# Mutating a nanobody against a bacterial thiamine-binding domain protein

The target was a bacterial protein containing a thiamine-binding protein domain. The site lay across two helices, one running from P20 to S32 and the other from E51 to D66, and included the loop residues G33 and L34. All structures were computed, and the effect of each mutation on binding was predicted by a model rather than measured.

Target sequence: MSVIAELSIFPMDKGVSMSPYVARVVTVIKQSGLAYDFGPMGTTVEGDWDEVMQTVSACYKELEKDCDRIYLTLKVDSRKGRTNGLKGKTDSVAAKLEK

Starting nanobody: EVQLVESGGGLVQAGGSLRLSCAASGFTISKSTMYWYRQAPGKEREWVAAIFDSGDTLYADSVKGRFTISRDNSKNTVYLQMNSLKPEDTAVYYCNVLLFPRPPRFADYWGQGTQVTVSS

The predicted pose of the binder on its target:
């Protein structure tokens, strides 16, 4: 089963100083080795269920080090037989927008 | 194997300075976020500073302007320069990193810690 997950995670206790925490999460996702795409509404990652959920857990654990309140939302699209889903979805949207 | 070894702690009078080192092995520090934490007796462990893969830094409010985190990528070593030390800085200082040593699995790695004691 291929999983595409859209992850949004940030601290609730840091006020307007969000960008350092986003940078930490981005570093974790880069280290995970999964295909990913950083978007304006969150980050998408692709892998099998265990790979994706381990990456989500690592993002949470990274912020837990120094954040007292964390907000995490996760949307998951799981599909049998899908390959290269992130590239396919992104390419389709980009082609339509260029008209 | 991933290892973090802190050094440079000791006893210092208030207003003094110390430089802590964290020698890392088993991974490349420039590709991860490296942290310093501290834990005073009877207190919870608290975050002190971070240096990102980009080289950007972030500090806890209690140490801003007094502490500087840095790194030497050629020595795979992270530093914490602590100036204008106060008795409330007395703690065991730890170096920390989160890694994926065998993807998809991740783990937190901590050093053994180095004691900093600031006398009044």
């Amino acid at each position: 089963m291929s999983v595409i997950a859209e992850l949004s995670i940030f601290p609730m206790d840091k006020g307007v100083s969000m960008s350092p925490y986003v940078a930490r999460v981005v570093t974790v996702i880069k280290q995970s080795g999964l295909a990913y795409d950083f978007g304006p509404m969150g980050t998408t990652v692709e892998g099998d269920w265990d790979e994706v959920m381990q990456t989500v857990s690592a993002c949470y654990k990274e912020l837990e080090k120094d954040c007292d309140r964390i907000y995490l939302t996760l949307k998951v699209d799981s599909r049998k037989g899908r390959t290269n889903g992130l590239k396919g979805k992104t390419d389709s949207v980009a082609a339509k927008l260029e008209k | 194997e991933v290892q973090l070894v802190e050094s440079g702690g000791g006893l210092v009078q208030a207003g003094g300075s110390l430089r802590l080192s964290c020698a890392a092995s088993g991974f490349t520090i420039s590709k991860s976020t490296m942290y310093w934490y501290r834990q005073a007796p009877g207190k919870e462990r608290e975050w002190v500073a971070a240096i990102f893969d980009s080289g950007d830094t972030l500090y806890a409010d209690s140490v801003k302007g007094r502490f500087t985190i840095s790194r030497d990528n050629s020595k795979n070593t992270v530093y914490l320069q602590m100036n204008s030390l106060k008795p409330e800085d007395t703690a065991v200082y730890y170096c920390n990193v989160l890694l994926f040593p065998r993807p998809p699995r991740f783990a937190d790695y901590w050093g053994q810690g180095t004691q900093v004691t600031v006398s009044s």

Residues are numbered sequentially along each chain, not by an antibody scheme. Each round was compared with the parent, the best design up to that point.

## CDR3 and the margins of the site

Round 1 combined N96→S and F106→H in CDR3 and came out far behind in the prediction. In the parent, N96 hydrogen-bonded to target K65, and F106 lay against target Q54, S57, A58 and K61. The variant could not be placed reliably. A shorter reach at 96 or a more polar ring at 106 could have been responsible.

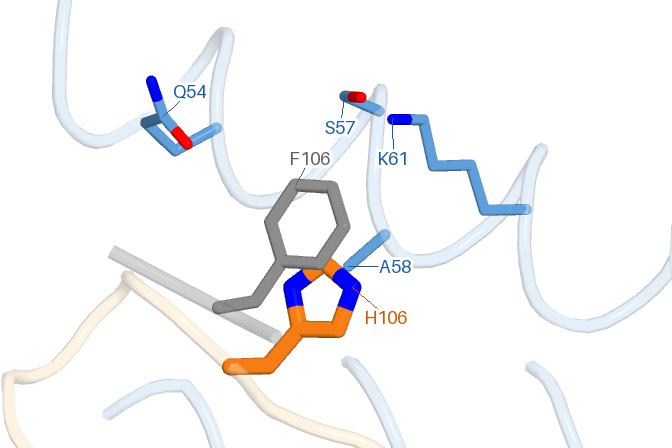
F106→H beside target Q54, S57, A58 and K61, with the old side chain in gray, the new one in orange and target residues in blue. In every panel, a dashed line is a polar contact in that particular model; the discussion ignores those that don't recur across predictions.

Round 2 paired S32→Y in CDR1 with P103→R in CDR3, and was computed to be favorable. The original residues had only grazed the target. Binder Y32 now rested on target Q31, while R103 lay against target S32 and hydrogen-bonded to the backbone of Q31 and S32. Arginine suits a helix end, where carbonyl groups are exposed, although the mutations were not tested separately. Framework Y37 also replaced Y35 as the hydrogen-bond partner of target E62. This variant became the parent.

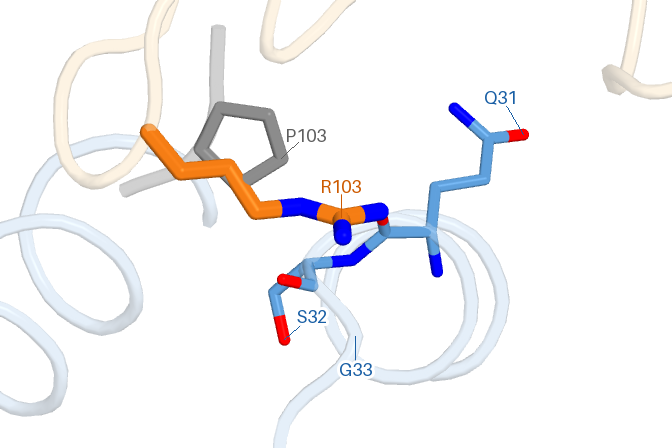
P103→R with target Q31, S32 and G33.

In round 3, F52→L in CDR2 came out ahead in the prediction. The phenylalanine had touched target A23, whereas leucine settled against P20 and R24 in a shifted pose. Binder Y32 gained a hydrogen bond to target Q31 and Y35 one to R24, while T33 lost its bonds to T27 and Q31. The smaller hydrophobic side chain may have let the nanobody seat better on the first helix. L52 was carried forward.

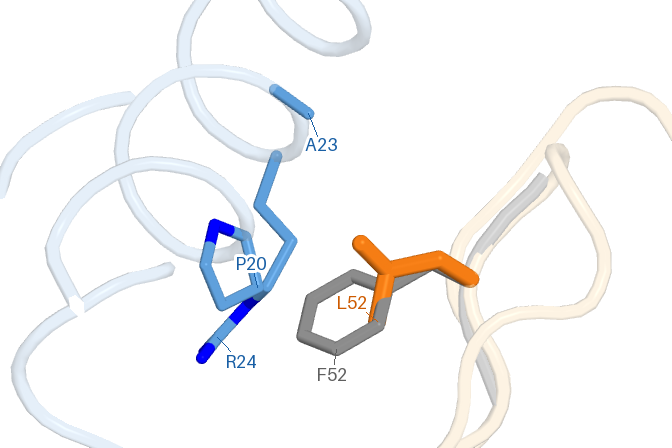
F52→L with target P20, A23 and R24, the old binder laid onto the new pose.

## CDR1, the charged patch and the second helix

Round 4 introduced Y32→L and Y35→F in CDR1, which together were computed to be strongly unfavorable. No dependable pose emerged. In the parent, Y32 hydrogen-bonded to target Q31, and Y35 hydrogen-bonded to target R24 and E62 while also lying against K65. Neither replacement had a hydroxyl to maintain those bonds.

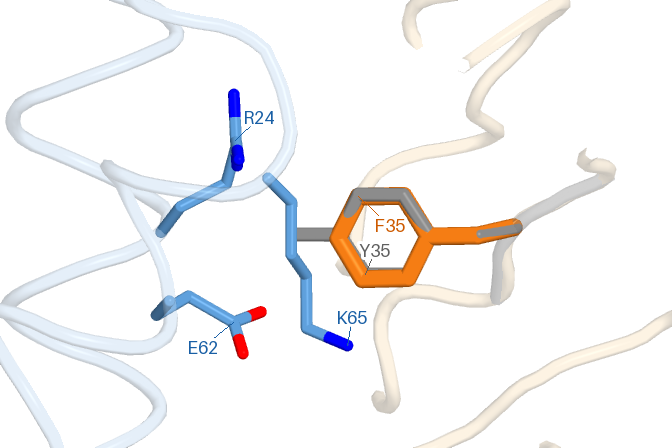
Y35→F with target R24, E62 and K65, the variant laid onto the earlier design's pose.

The CDR3 mutations of round 5, N96→W and R103→L, fell far behind in the prediction. The parent's N96 bonded to target K65, and its R103 rested on target S32 and G33. Both polar side chains became hydrophobic, and the placement of the nanobody was uncertain, so neither could be singled out.

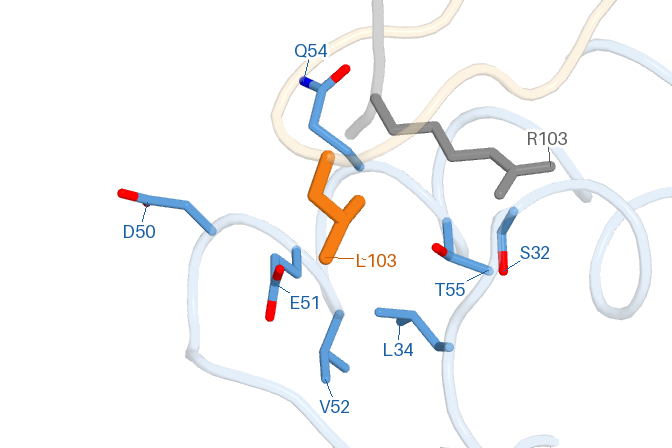
R103→L with target S32, L34, D50, E51, V52, Q54 and T55, the variant laid onto the earlier design's pose.

Round 6 joined Y35→F to F106→W and was also computed to be highly unfavorable, with no reliable pose. It removed the hydroxyl facing target R24 and E62 and enlarged the ring on the second helix. Y35→F was shared with round 4, which raised suspicion without isolating it.

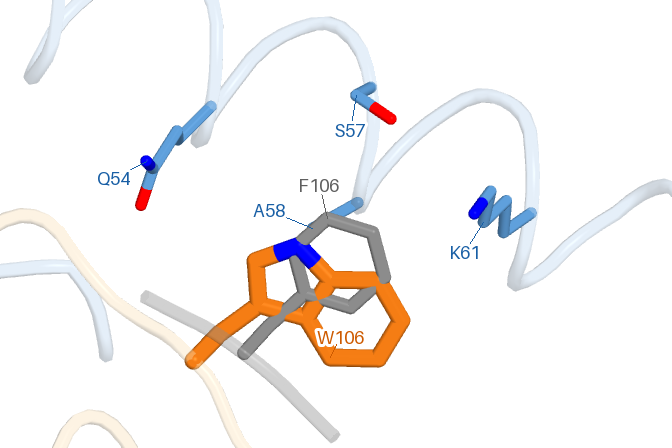
F106→W with target Q54, S57, A58 and K61.

Round 7 tested Y35→W alone, and the prediction put it far behind. The model could not settle on a placement. Tryptophan is aromatic and can donate a hydrogen bond, but its bulk and geometry probably could not reproduce the fit of tyrosine between target R24 and E62.

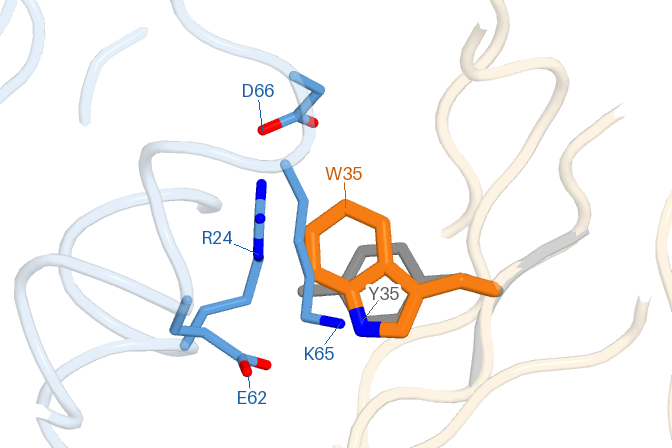
Y35→W with target R24, E62, K65 and D66, the variant laid onto the earlier design's pose.

F106→I, the sole mutation of round 8, carried a large computed penalty and again left the pose unresolved. Phenylalanine had covered target Q54, S57, A58 and K61. Hydrophobicity alone was evidently insufficient, perhaps because a short, branched side chain could not span this surface as a flat ring did.

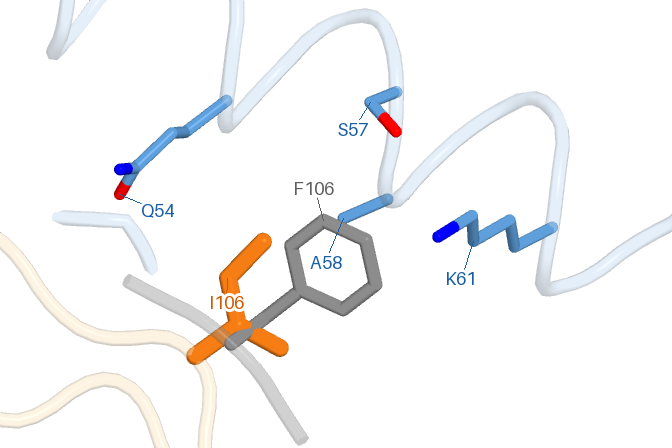
F106→I with target Q54, S57, A58 and K61.

Round 9 made Y32→F and Y35→F and came out far behind in the prediction. Here the rings stayed in place, F32 against target Q31 and F35 against R24, E62 and K65, but their hydrogen bonds were gone. The packing survived, which suggested that at least one of the hydroxyls mattered.

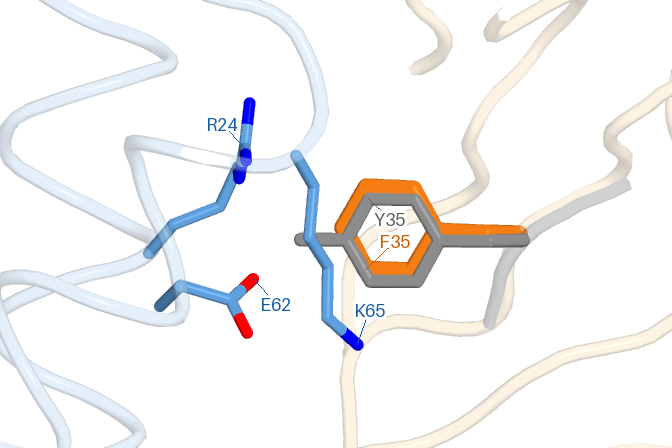
Y35→F with target R24, E62 and K65.

## CDR2 and CDR3 across the helices

In round 10, R105→G in CDR3 was computed to be unfavorable. Position 105 only brushed target Q54 before and after. Elsewhere, binder L98 lost contact with target K61, and R103 gained a salt bridge to E51. These contacts did not clearly explain the result, though glycine may have loosened the loop.

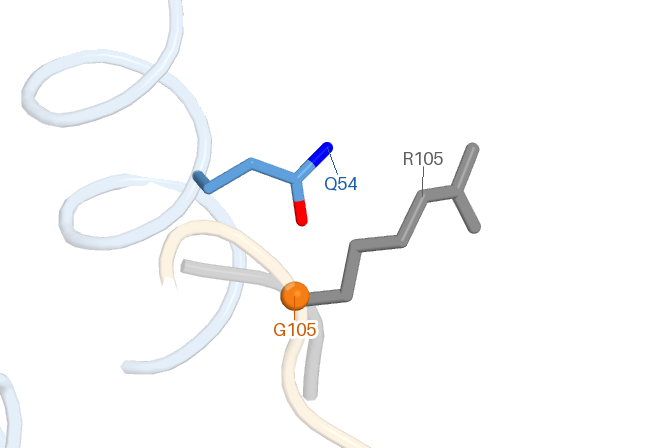
R105→G with target Q54.

Round 11, L52→R, finished far behind the parent in the prediction. Arginine still touched target R24 but gave up the contact with P20. It probably suited this spot poorly because it set a positive charge beside another and left the nonpolar proline uncovered.

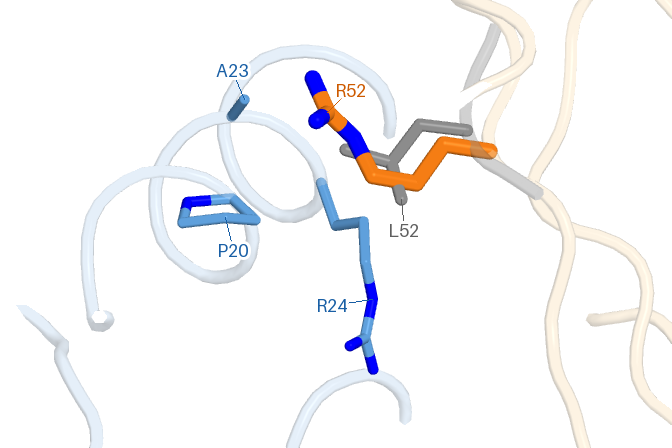
L52→R with target P20, A23 and R24.

For round 12, Y35→S with L98→I in CDR3 was computed to be strongly unfavorable. Serine made no lasting contact where tyrosine had bridged target R24 and E62, and residue 98 moved from target A58 and K61 to E62. In the shifted pose, binder Y37 bonded to R24 and E62 but released the backbone of K65. That rearrangement apparently did not compensate.

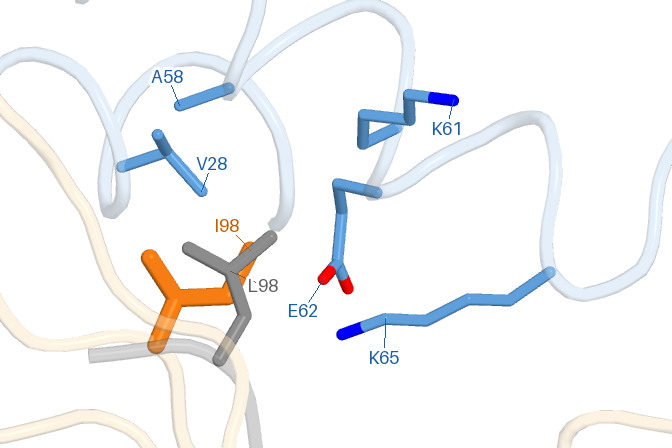
L98→I with target V28, A58, K61, E62 and K65.

Round 13 changed only F100→T in CDR3 and came out far behind in the prediction. Phenylalanine had sat between the helices against target V28, Q31, S32 and A58, while threonine merely grazed Q31. The pose shifted, bringing binder L98 to target V28 and F106 to S32. A large hydrophobic side chain seemed necessary to fill this groove.

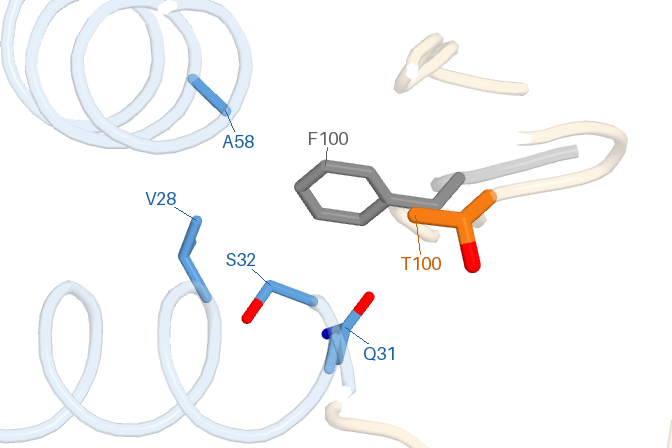
F100→T with target V28, Q31, S32 and A58.

N96→Y and R105→N, combined in round 14, were computed to be very unfavorable and gave no trustworthy pose. Binder R105 had scarcely touched target Q54, so disturbing the bond from N96 to target K65 was the likelier cause. However, position 96 had never been changed alone.

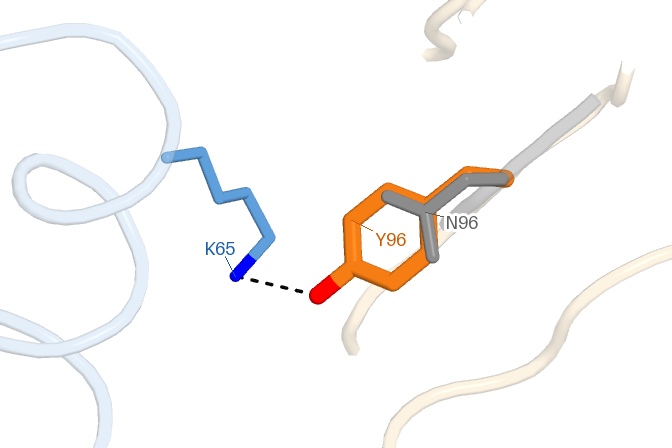
N96→Y with target K65.

## The helix ends and the flank of CDR3

Round 15 combined Y32→F and F106→W and came out level with the parent in the prediction. F32 kept its contact with target Q31 without the hydrogen bond. W106 covered the same surface as phenylalanine and added a hydrogen bond to target S57 and another through its backbone to Q54. The effects may have offset each other, but this tolerance pointed to Y35→F as the main liability in rounds 6 and 9. The parent was retained.

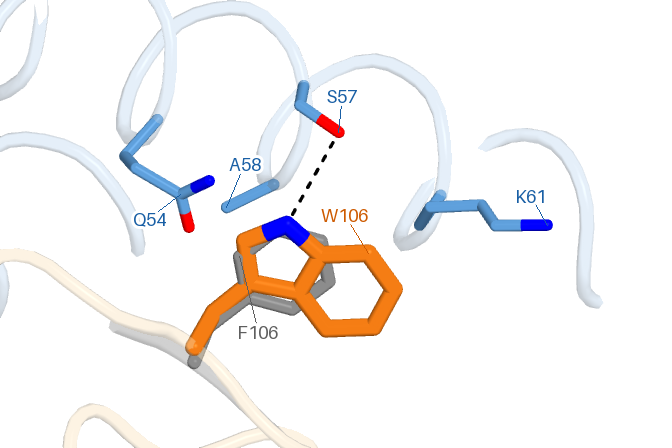
F106→W with target Q54, S57, A58 and K61.

In round 16, D53→N in CDR2 and P104→A in CDR3 were computed to be favorable. Residue 53 kept its hydrogen bond to target T27 while losing its charge and its packing there. Proline had rested on target E51 and Q54; alanine touched L34 and E51 and formed a backbone-to-backbone hydrogen bond with target S32. Unlike proline, alanine has a backbone NH, which may have enabled that bond. Binder R103 also gained contact with L34 and a salt bridge to E51. The pair entered the parent with their separate contributions unresolved.

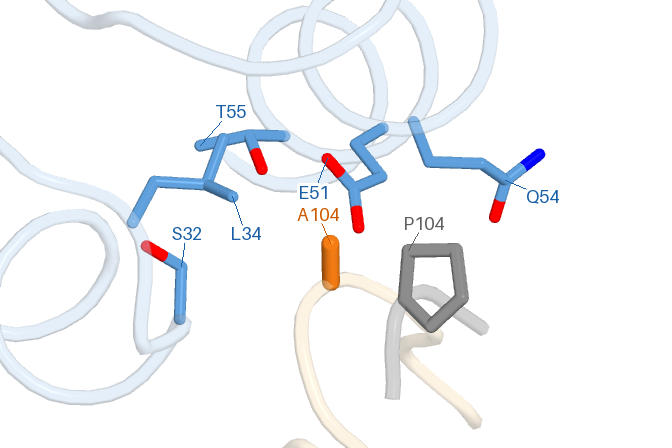
P104→A with target S32, L34, E51, Q54 and T55.

Round 17, F106→T with D108→S in CDR3, fell far behind in the prediction. Threonine retained target A58 and K61, bonding to the latter through its backbone, but lost Q54 and S57. Serine could not preserve the salt bridge from D108 to target K65. The pose shifted and binder Y35 lost its bond to R24, so reduced coverage and lost charge pairing were both plausible causes.

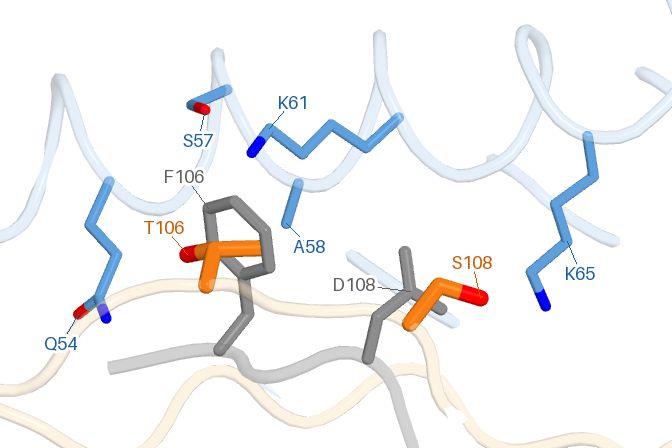
F106→T and D108→S with target Q54, S57, A58, K61 and K65.

Round 18 paired K31→S in CDR1 with R105→H and was computed to be essentially neutral. Before and after, binder residue 31 only skimmed target T27 and Q31, and residue 105 skimmed Q54. Such marginal contacts were consistent with the lack of change, and the parent was kept.

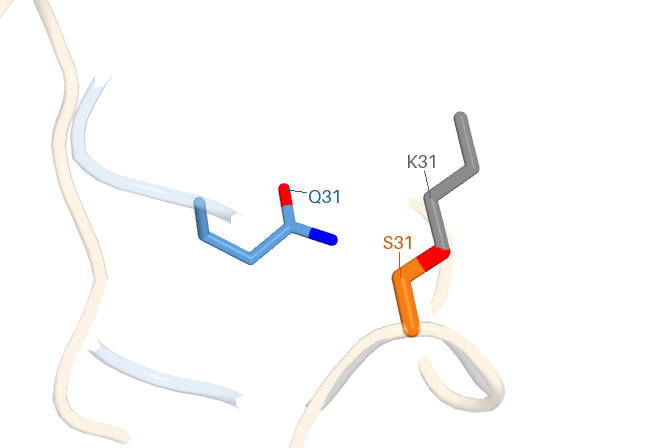
K31→S with target Q31.

## The whole interface

The best design was that of round 16, carrying S32→Y, F52→L, D53→N, P103→R and P104→A. It came out far ahead of the start in the prediction, with a confidently modelled interface.

Final nanobody: EVQLVESGGGLVQAGGSLRLSCAASGFTISKYTMYWYRQAPGKEREWVAAILNSGDTLYADSVKGRFTISRDNSKNTVYLQMNSLKPEDTAVYYCNVLLFPRRARFADYWGQGTQVTVSS

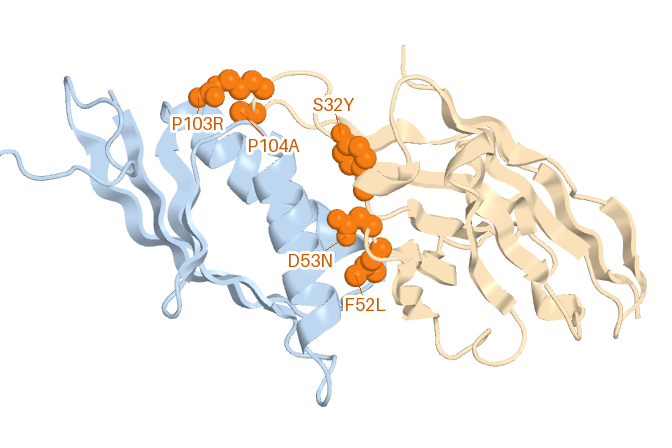
The final complex, with the target in pale blue, the binder in pale orange and side chains that differ from the start as orange spheres.

## What the predictions favored on this target

The predictions favored three aromatic anchors on the binder: tyrosine at 35 to bond with target R24 and E62, phenylalanine at 100 between the helices, and phenylalanine, or possibly tryptophan, at 106 over target Q54, S57, A58 and K61. Leucine was preferred at 52, against target P20 and R24. Around target K65, the leading designs kept Y37, N96, L98 and D108, although none was tested alone.

At the rim, paired mutations supported an aromatic residue at binder position 32, asparagine at 53, arginine at 103 and alanine at 104, the last two engaging target S32 to L34 and E51. Binder positions 31 and 105 tolerated some change.

The predictions argued against replacing Y35, shrinking the rings at 100 or 106, placing arginine at 52 beside target R24, and putting glycine at 105.